Side-chain changes at the interface of a nanobody and a bacterial tyrosine-protein phosphatase

The starting design is a 115-residue nanobody that sits across a helix of its target, a tyrosine-protein phosphatase from Enterobacterales. All structures and binding outcomes described here come from prediction, and none has been measured.

Target sequence: MINCRRVKCGNVSFFRTSLSYSSGKAFPTTLDVLVDFRGRTAAEALFPFAKNIVHMPMDTVGESYRRSLNPTIGELVEFYIEIVDKHRVEFSKLFGIVASTPVVGFGCYFGKDRTGIASYLLARKFNATIDNIILDYTRSEYELRKNIDLFSAHWLKRNISKENYMRRLICPTQAIQSLDHYLAQRYGGIDYYLDKQLIV

Starting nanobody: QVQLQESGGGLVQAGGSLRLSCAVSGISFIIPYMYWYRQAPGKQRELVAIIKINGGSAYADSAKGRFTISRDNTKNTVYLQMDNLKPEDTAVYYCNAIYKGREYWGQGTQVTVSS

Predicted starting complex, target first:
Amino acid sequence: MINCRRVKCGNVSFFRTSLSYSSGKAFPTTLDVLVDFRGRTAAEALFPFAKNIVHMPMDTVGESYRRSLNPTIGELVEFYIEIVDKHRVEFSKLFGIVASTPVVGFGCYFGKDRTGIASYLLARKFNATIDNIILDYTRSEYELRKNIDLFSAHWLKRNISKENYMRRLICPTQAIQSLDHYLAQRYGGIDYYLDKQLIV
Amino acid sequence: QVQLQESGGGLVQAGGSLRLSCAVSGISFIIPYMYWYRQAPGKQRELVAIIKINGGSAYADSAKGRFTISRDNTKNTVYLQMDNLKPEDTAVYYCNAIYKGREYWGQGTQVTVSS
Repeated sequence: MINCRRVKCGNVSFFRTSLSYSSGKAFPTTLDVLVDFRGRTAAEALFPFAKNIVHMPMDTVGESYRRSLNPTIGELVEFYIEIVDKHRVEFSKLFGIVASTPVVGFGCYFGKDRTGIASYLLARKFNATIDNIILDYTRSEYELRKNIDLFSAHWLKRNISKENYMRRLICPTQAIQSLDHYLAQRYGGIDYYLDKQLIV
Repeated sequence: QVQLQESGGGLVQAGGSLRLSCAVSGISFIIPYMYWYRQAPGKQRELVAIIKINGGSAYADSAKGRFTISRDNTKNTVYLQMDNLKPEDTAVYYCNAIYKGREYWGQGTQVTVSS
């Protein structure tokens, strides 16, 4: 699996992964539940490593970022802000799944943006430091770049150069730092966001 | 085996109200988290509301202020009170739960809001 790893936070752990190009790839364990954040146009895929698949699309926001030929860090941050503002009920269900399920994984197309935000919220609820969250988030860039050639059909279909496509795979520290700052300004901090805006 | 059965759907004029019920059967215990979803024609199934065993609840933006999720744990039943209904609320409404890593769905109940 591309960009696949276990995240451990105190007594809680979960798997995060890209769901793209999963054919012929091994998964580290059997999942009781896999949560799929991809949009409604994603074909139903067989994931033999998952006992149950929960579809939880988070694809109604970030259109301009995802369609941009040269996305900026500012546009990436706006996309993350839209996700935390628009998908609070979906994150609340994710917390419920994690609370009621022994072995959980989740992913989106790259496993970096929607998956990275989900991992950030879960890790923070279970007392991970912001520095460790950012280190895990930035690891996705390295994991995706190692497998860049597997995405060639995707950038060719969109008429984007390999170089411009690789710019979409960035996971800058500023993205999580700016999102954390937004949560402080908009919601009184991530702890208040978790406690007042989600059911956790 | 967990079974979910929705009821209370129907045809209602815009501005009207409906109360949906989801009866949980096949078990003697209370599932900690219960969900309402809806699916309009040609659209993705969307999460509408969540309720915890203690009554704590959350809502999608489209439902806030108009819909109220509740539960009666003595009857193992979850409710969705829908007020000030709009034509955009026309959908099949589904009860949903995840228990021991398995996802359960009811068969759905149709809600139709005429203008």

Residues are numbered sequentially along each chain, not by an antibody scheme. On the helix, target K93 lies against binder Y35, L47 and I50, hydrogen-bonds to Y37 and N96, and forms a salt bridge with E103. Binder Y33 covers target G96, and binder I98 rests on target V54 and I97. In CDR2, K52 and A58 meet the target's C-terminal tail at I199. Framework D61 pairs with target R88, which also has the like-charged binder K64 nearby.

Each variant is made from the best design so far, called the reference, and compared with it.

1. K52I with S57W is predicted to weaken binding greatly. Binder K52 lies along target I199 and hydrogen-bonds to the backbone of V200, whereas the shorter, nonpolar isoleucine makes no lasting contact. The tryptophan reaches target Q197, but binder D61 loses its salt bridge. Releasing the tail is a plausible cost, although the bulk at position 57 may contribute. The starting design remains the reference.

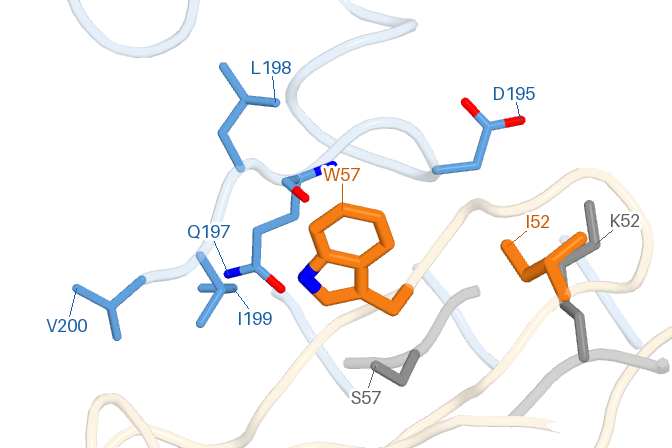
K52I and S57W, with old side chains in gray and new ones in orange, beside target Q197, I199 and V200 in blue. Each close-up shows one of several predicted models, with close polar atoms joined by dashes; the text counts only contacts that most of the models share.

2. With Y33A and Y59V, predicted affinity falls. Alanine cannot reach target G96, where the absence of a side chain leaves room for a flat ring. Binder position 59 only grazes target V89 before and after, so the missing ring at 33 is the likelier cause, though the changes are not tested separately.

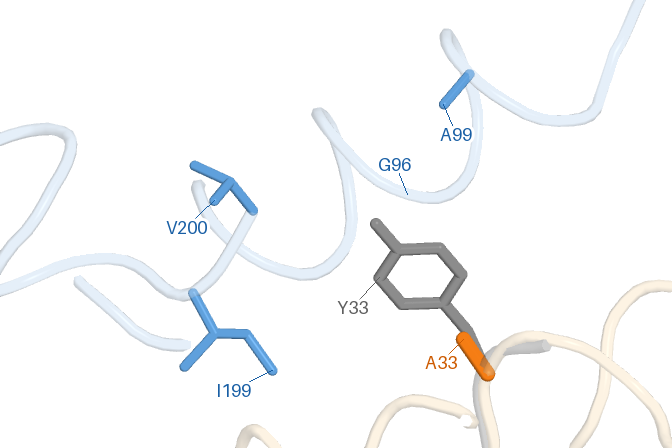
Y33A beside target G96, A99, I199 and V200.

3. The pair Y35Q and R102N is predicted to be harmless, with no clear benefit. Glutamine lies against target K93 as the tyrosine does, and binder position 102 stays at the fringe of target N52. An aromatic ring thus appears dispensable at 35. Neither change is carried forward.

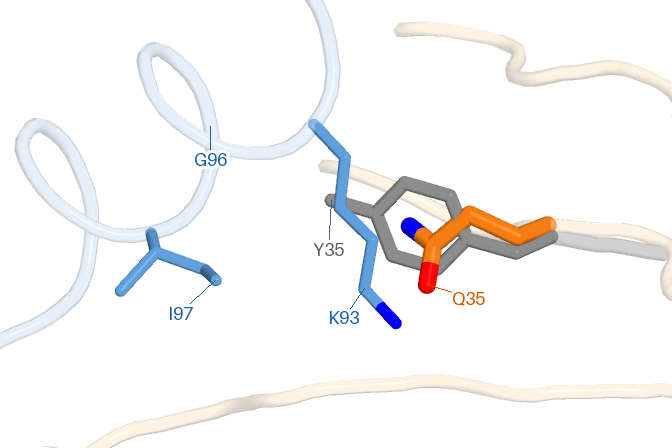
Y35Q with target K93, G96 and I97.

4. K100S and G101T together decrease predicted affinity. The binder's K100 only brushes target S100, and serine gives up even that. The threonine settles against target D32, while binder I98 loses target V54. The added contact evidently does not offset the cost, which might lie in removing the lysine or in restricting a flexible glycine site in CDR3.

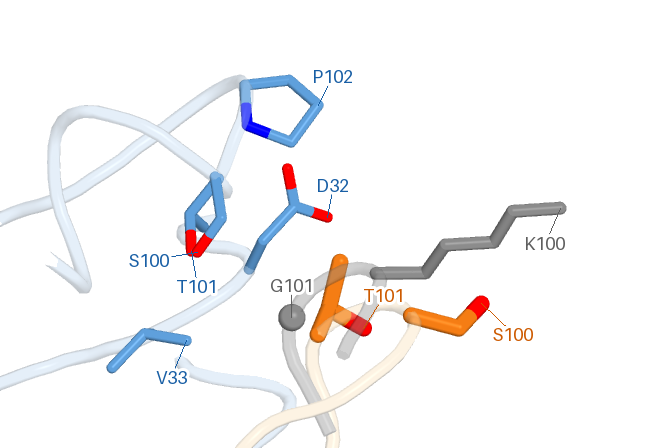
Binder changes K100S and G101T near target D32, S100, T101 and P102.

5. Predicted affinity falls when K52V is combined with E103F. Valine keeps contact with target I199 but cannot hydrogen-bond to V200. Phenylalanine trades the salt bridge with target K93 for packing on target V33, N52 and V54, and CDR3 gains backbone hydrogen bonds to target S100. However, binder N96 loses its bond to K93 and binder D61 its salt bridge. The lost polar pairings seem to outweigh the new contacts.

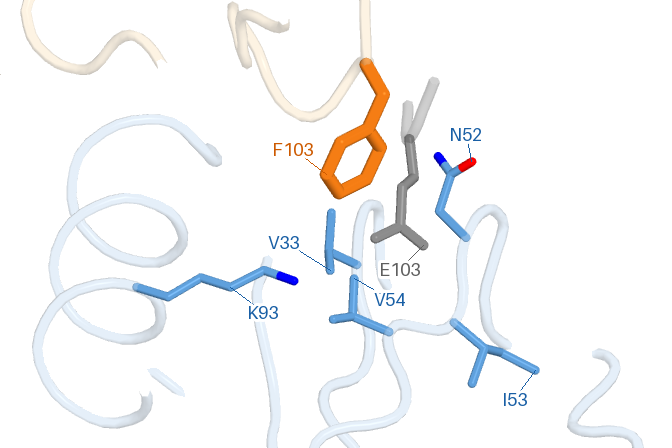
E103F among target V33, N52, V54 and K93.

6. A58Y with G101S is predicted to be very harmful. Where alanine meets only target I199, tyrosine also covers R88 and V89. Serine replaces the glycine's glancing contacts with packing on target D32 and a backbone hydrogen bond to target N52. These gains do not explain the result; one possibility is that a large residue at binder position 58 fits poorly between helix and tail.

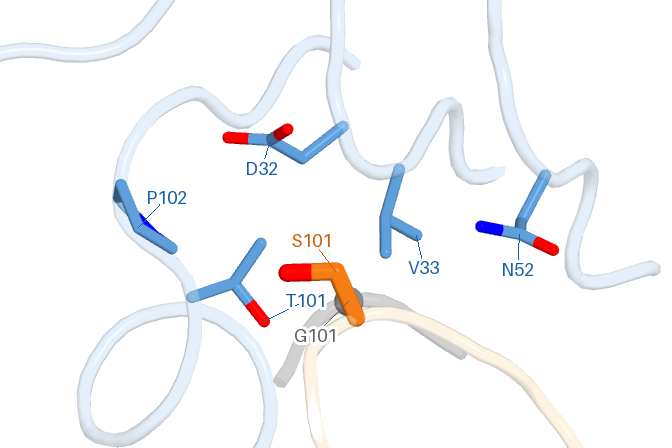
G101S near target D32, V33, N52 and P102.

7. With I98L and G101K, predicted affinity rises. Leucine keeps target I97 and lets go of V54. The lysine lies against target D32 and P102, forms a salt bridge with D32 and makes a backbone hydrogen bond to target N52, despite approaching the positive target K51. Threonine and serine also reached D32 but had no charge to offer, which suggests that the ion pair matters, although the leucine may share the credit. This variant becomes the reference.

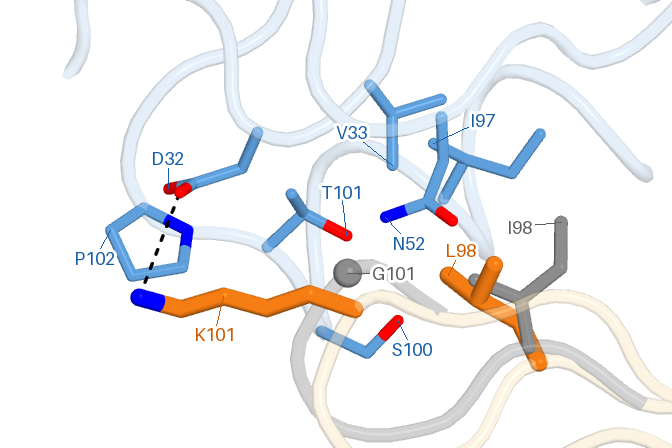
I98L and G101K with target D32, N52, I97 and P102.

8. Predicted affinity decreases sharply with A58Q and N96I. Glutamine leaves target I199 for R88 and V89 and hydrogen-bonds to the backbone of target Q197. Isoleucine loses the bond that binder N96 makes to target K93. Depriving an enclosed lysine of a polar partner is probably costly, but position 58 has also been enlarged again, so either change could be responsible.

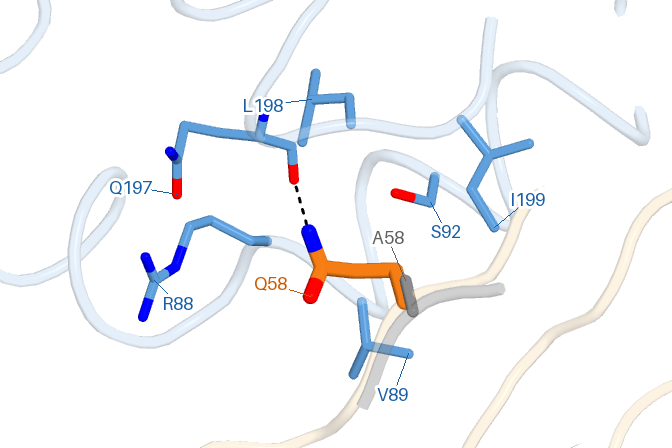
A58Q beside target R88, V89, Q197 and I199.

9. N96L and E103H are predicted to weaken binding severely. In the reference, N96 hydrogen-bonds to target K93, and E103 pairs with that lysine while resting on target V54. The variant cannot be placed reliably on the target, so its contacts are unknown. Leucine accepts no side-chain hydrogen bond and histidine has no negative charge, which would leave K93 poorly accommodated.

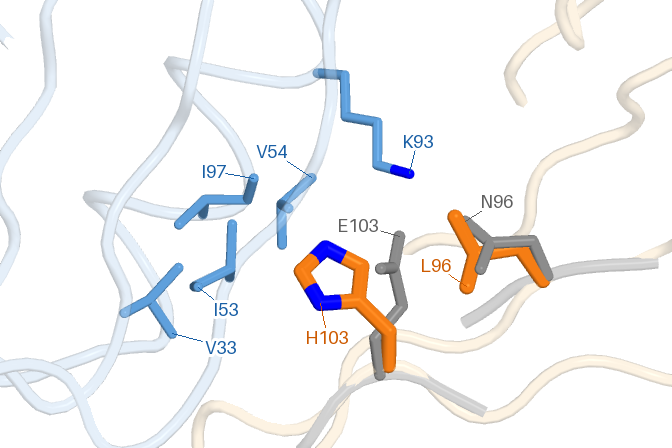
N96L and E103H laid onto the reference pose, near target V54, K93 and I97.

10. For Y33I with Y35R, predicted affinity falls steeply. The original tyrosines cover target G96 and K93, and no dependable binding arrangement emerges for their replacements. Since glutamine is tolerated at binder position 35, ring loss there seems a less likely cause than a positive charge beside K93 or the removal of Y33.

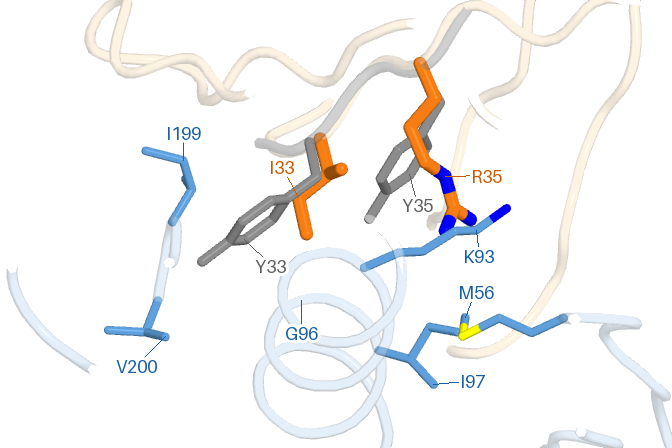
Y33I and Y35R superimposed on the reference pose, with target K93, G96 and I97.

11. The combination of K52R and R102I is predicted to be harmful. Arginine reproduces the lysine's contact with target I199 and its hydrogen bond to the V200 backbone, while binder position 102 still only skims target N52. The contacts offer no explanation, and keeping the same interactions clearly does not guarantee the same prediction.

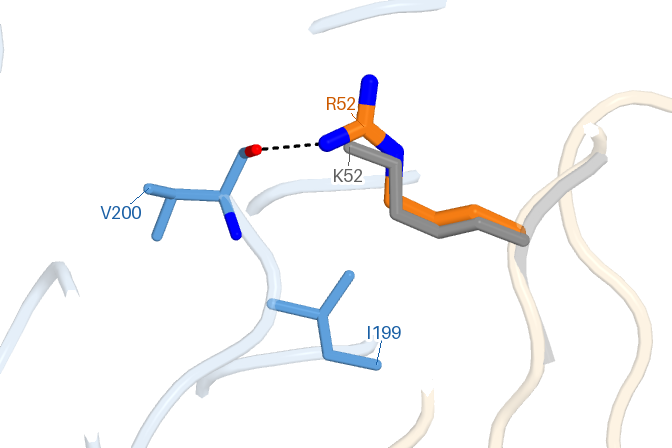
K52R against target I199 and V200.

12. Y35W and S57Y produce a large decrease in predicted affinity. Tryptophan lies on target K93 as tyrosine does, and binder position 57 remains marginal to target I199. The cause is not visible in the contacts, though both changes add bulk that the interface may not readily accommodate.

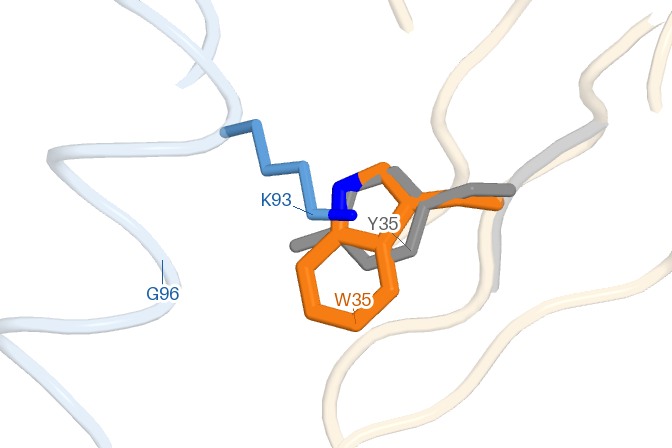
Y35W beside target K93 and G96.

13. With S57D and R102S, predicted affinity decreases. Old and new residues alike make only slight contact, with target I199 and N52 respectively, and binder I50 gains contact with I199. None of this accounts for the decline. Both changes make the binder more negative, which could be unfavorable near acidic target residues such as D32.

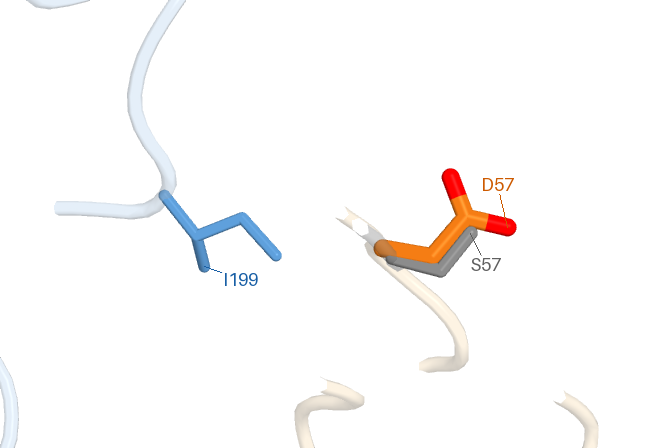
S57D next to target I199.

14. N96Y paired with R102K is predicted to be strongly harmful. The reference has binder N96 bonded to target K93 and R102 just reaching target N52, but the variant's placement is too uncertain to assign contacts. Because R102K keeps the charge at a peripheral site, suspicion falls on the large ring introduced beside K93.

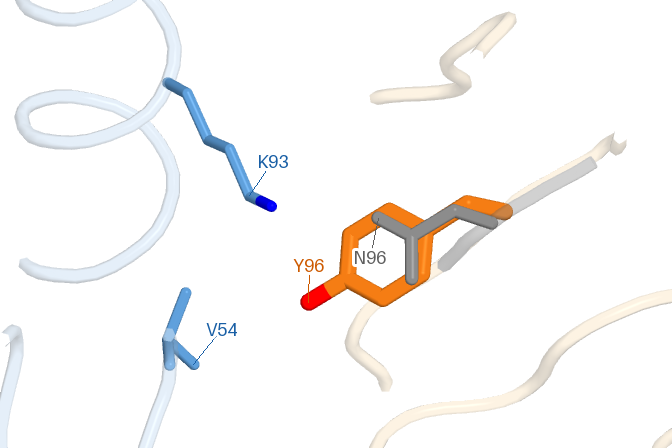
N96Y with target V54 and K93.

15. I31P and G56S are predicted to strengthen binding. Binder position 31 has no persistent target contact in either form, and serine at 56 grazes target I199 as glycine does. Elsewhere, binder R102 settles onto target N52, and binder K101 is no longer close to target K51. Proline and serine both allow less backbone freedom than the residues they replace, so an indirect effect on loop shape is plausible. Both changes are kept.

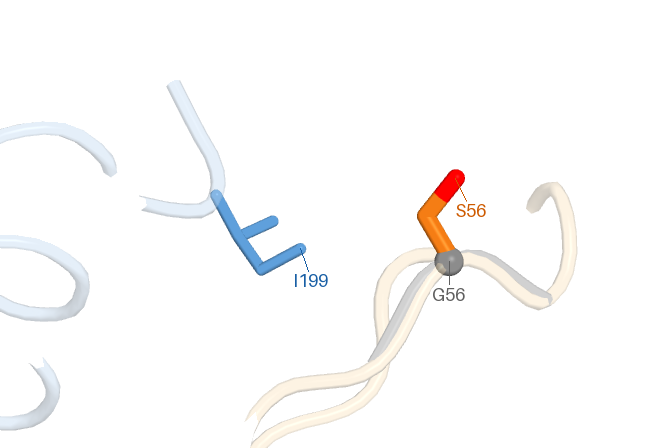
G56S next to target I199.

The best design overall is variant 15, which carries I31P, G56S, I98L and G101K. Its predicted affinity exceeds that of the starting design, and its interface is modelled with confidence.

Final nanobody: QVQLQESGGGLVQAGGSLRLSCAVSGISFIPPYMYWYRQAPGKQRELVAIIKINGSSAYADSAKGRFTISRDNTKNTVYLQMDNLKPEDTAVYYCNALYKKREYWGQGTQVTVSS

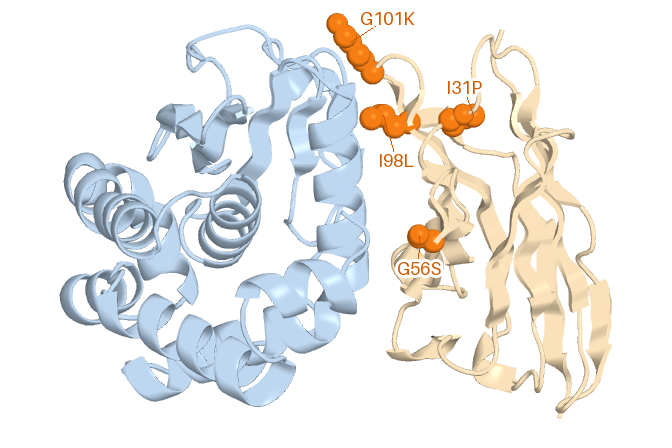
The final complex, with the target in pale blue, the binder in pale orange and the side chains that differ from the start as orange spheres.

The predictions favor a binder that surrounds target K93 with polar partners: hydrogen bonds from Y37 and N96 and a negative charge at 103. Around these, binder L47 and I50 supply nonpolar packing on the helix, Y33 lays a ring over target G96, and an aliphatic residue at 98 meets target I97. Binder position 35 appears to accept tyrosine or glutamine. At the edges, the favored binder has lysine at 52 to hold the target's tail and lysine at 101 to pair with target D32, along with P31 and S56 in its loops.

The predictions disfavor variants with hydrophobic or aromatic residues at binder position 96, loss of the acid at 103 or the ring at 33, replacement of K52, arginine or tryptophan at 35, or larger residues at 57 and 58. Because the changes come in pairs, these assignments to single positions remain inferences. Added contact alone is a poor guide on this surface, where the favored designs keep the existing polar pairings and place a complementary charge at the rim.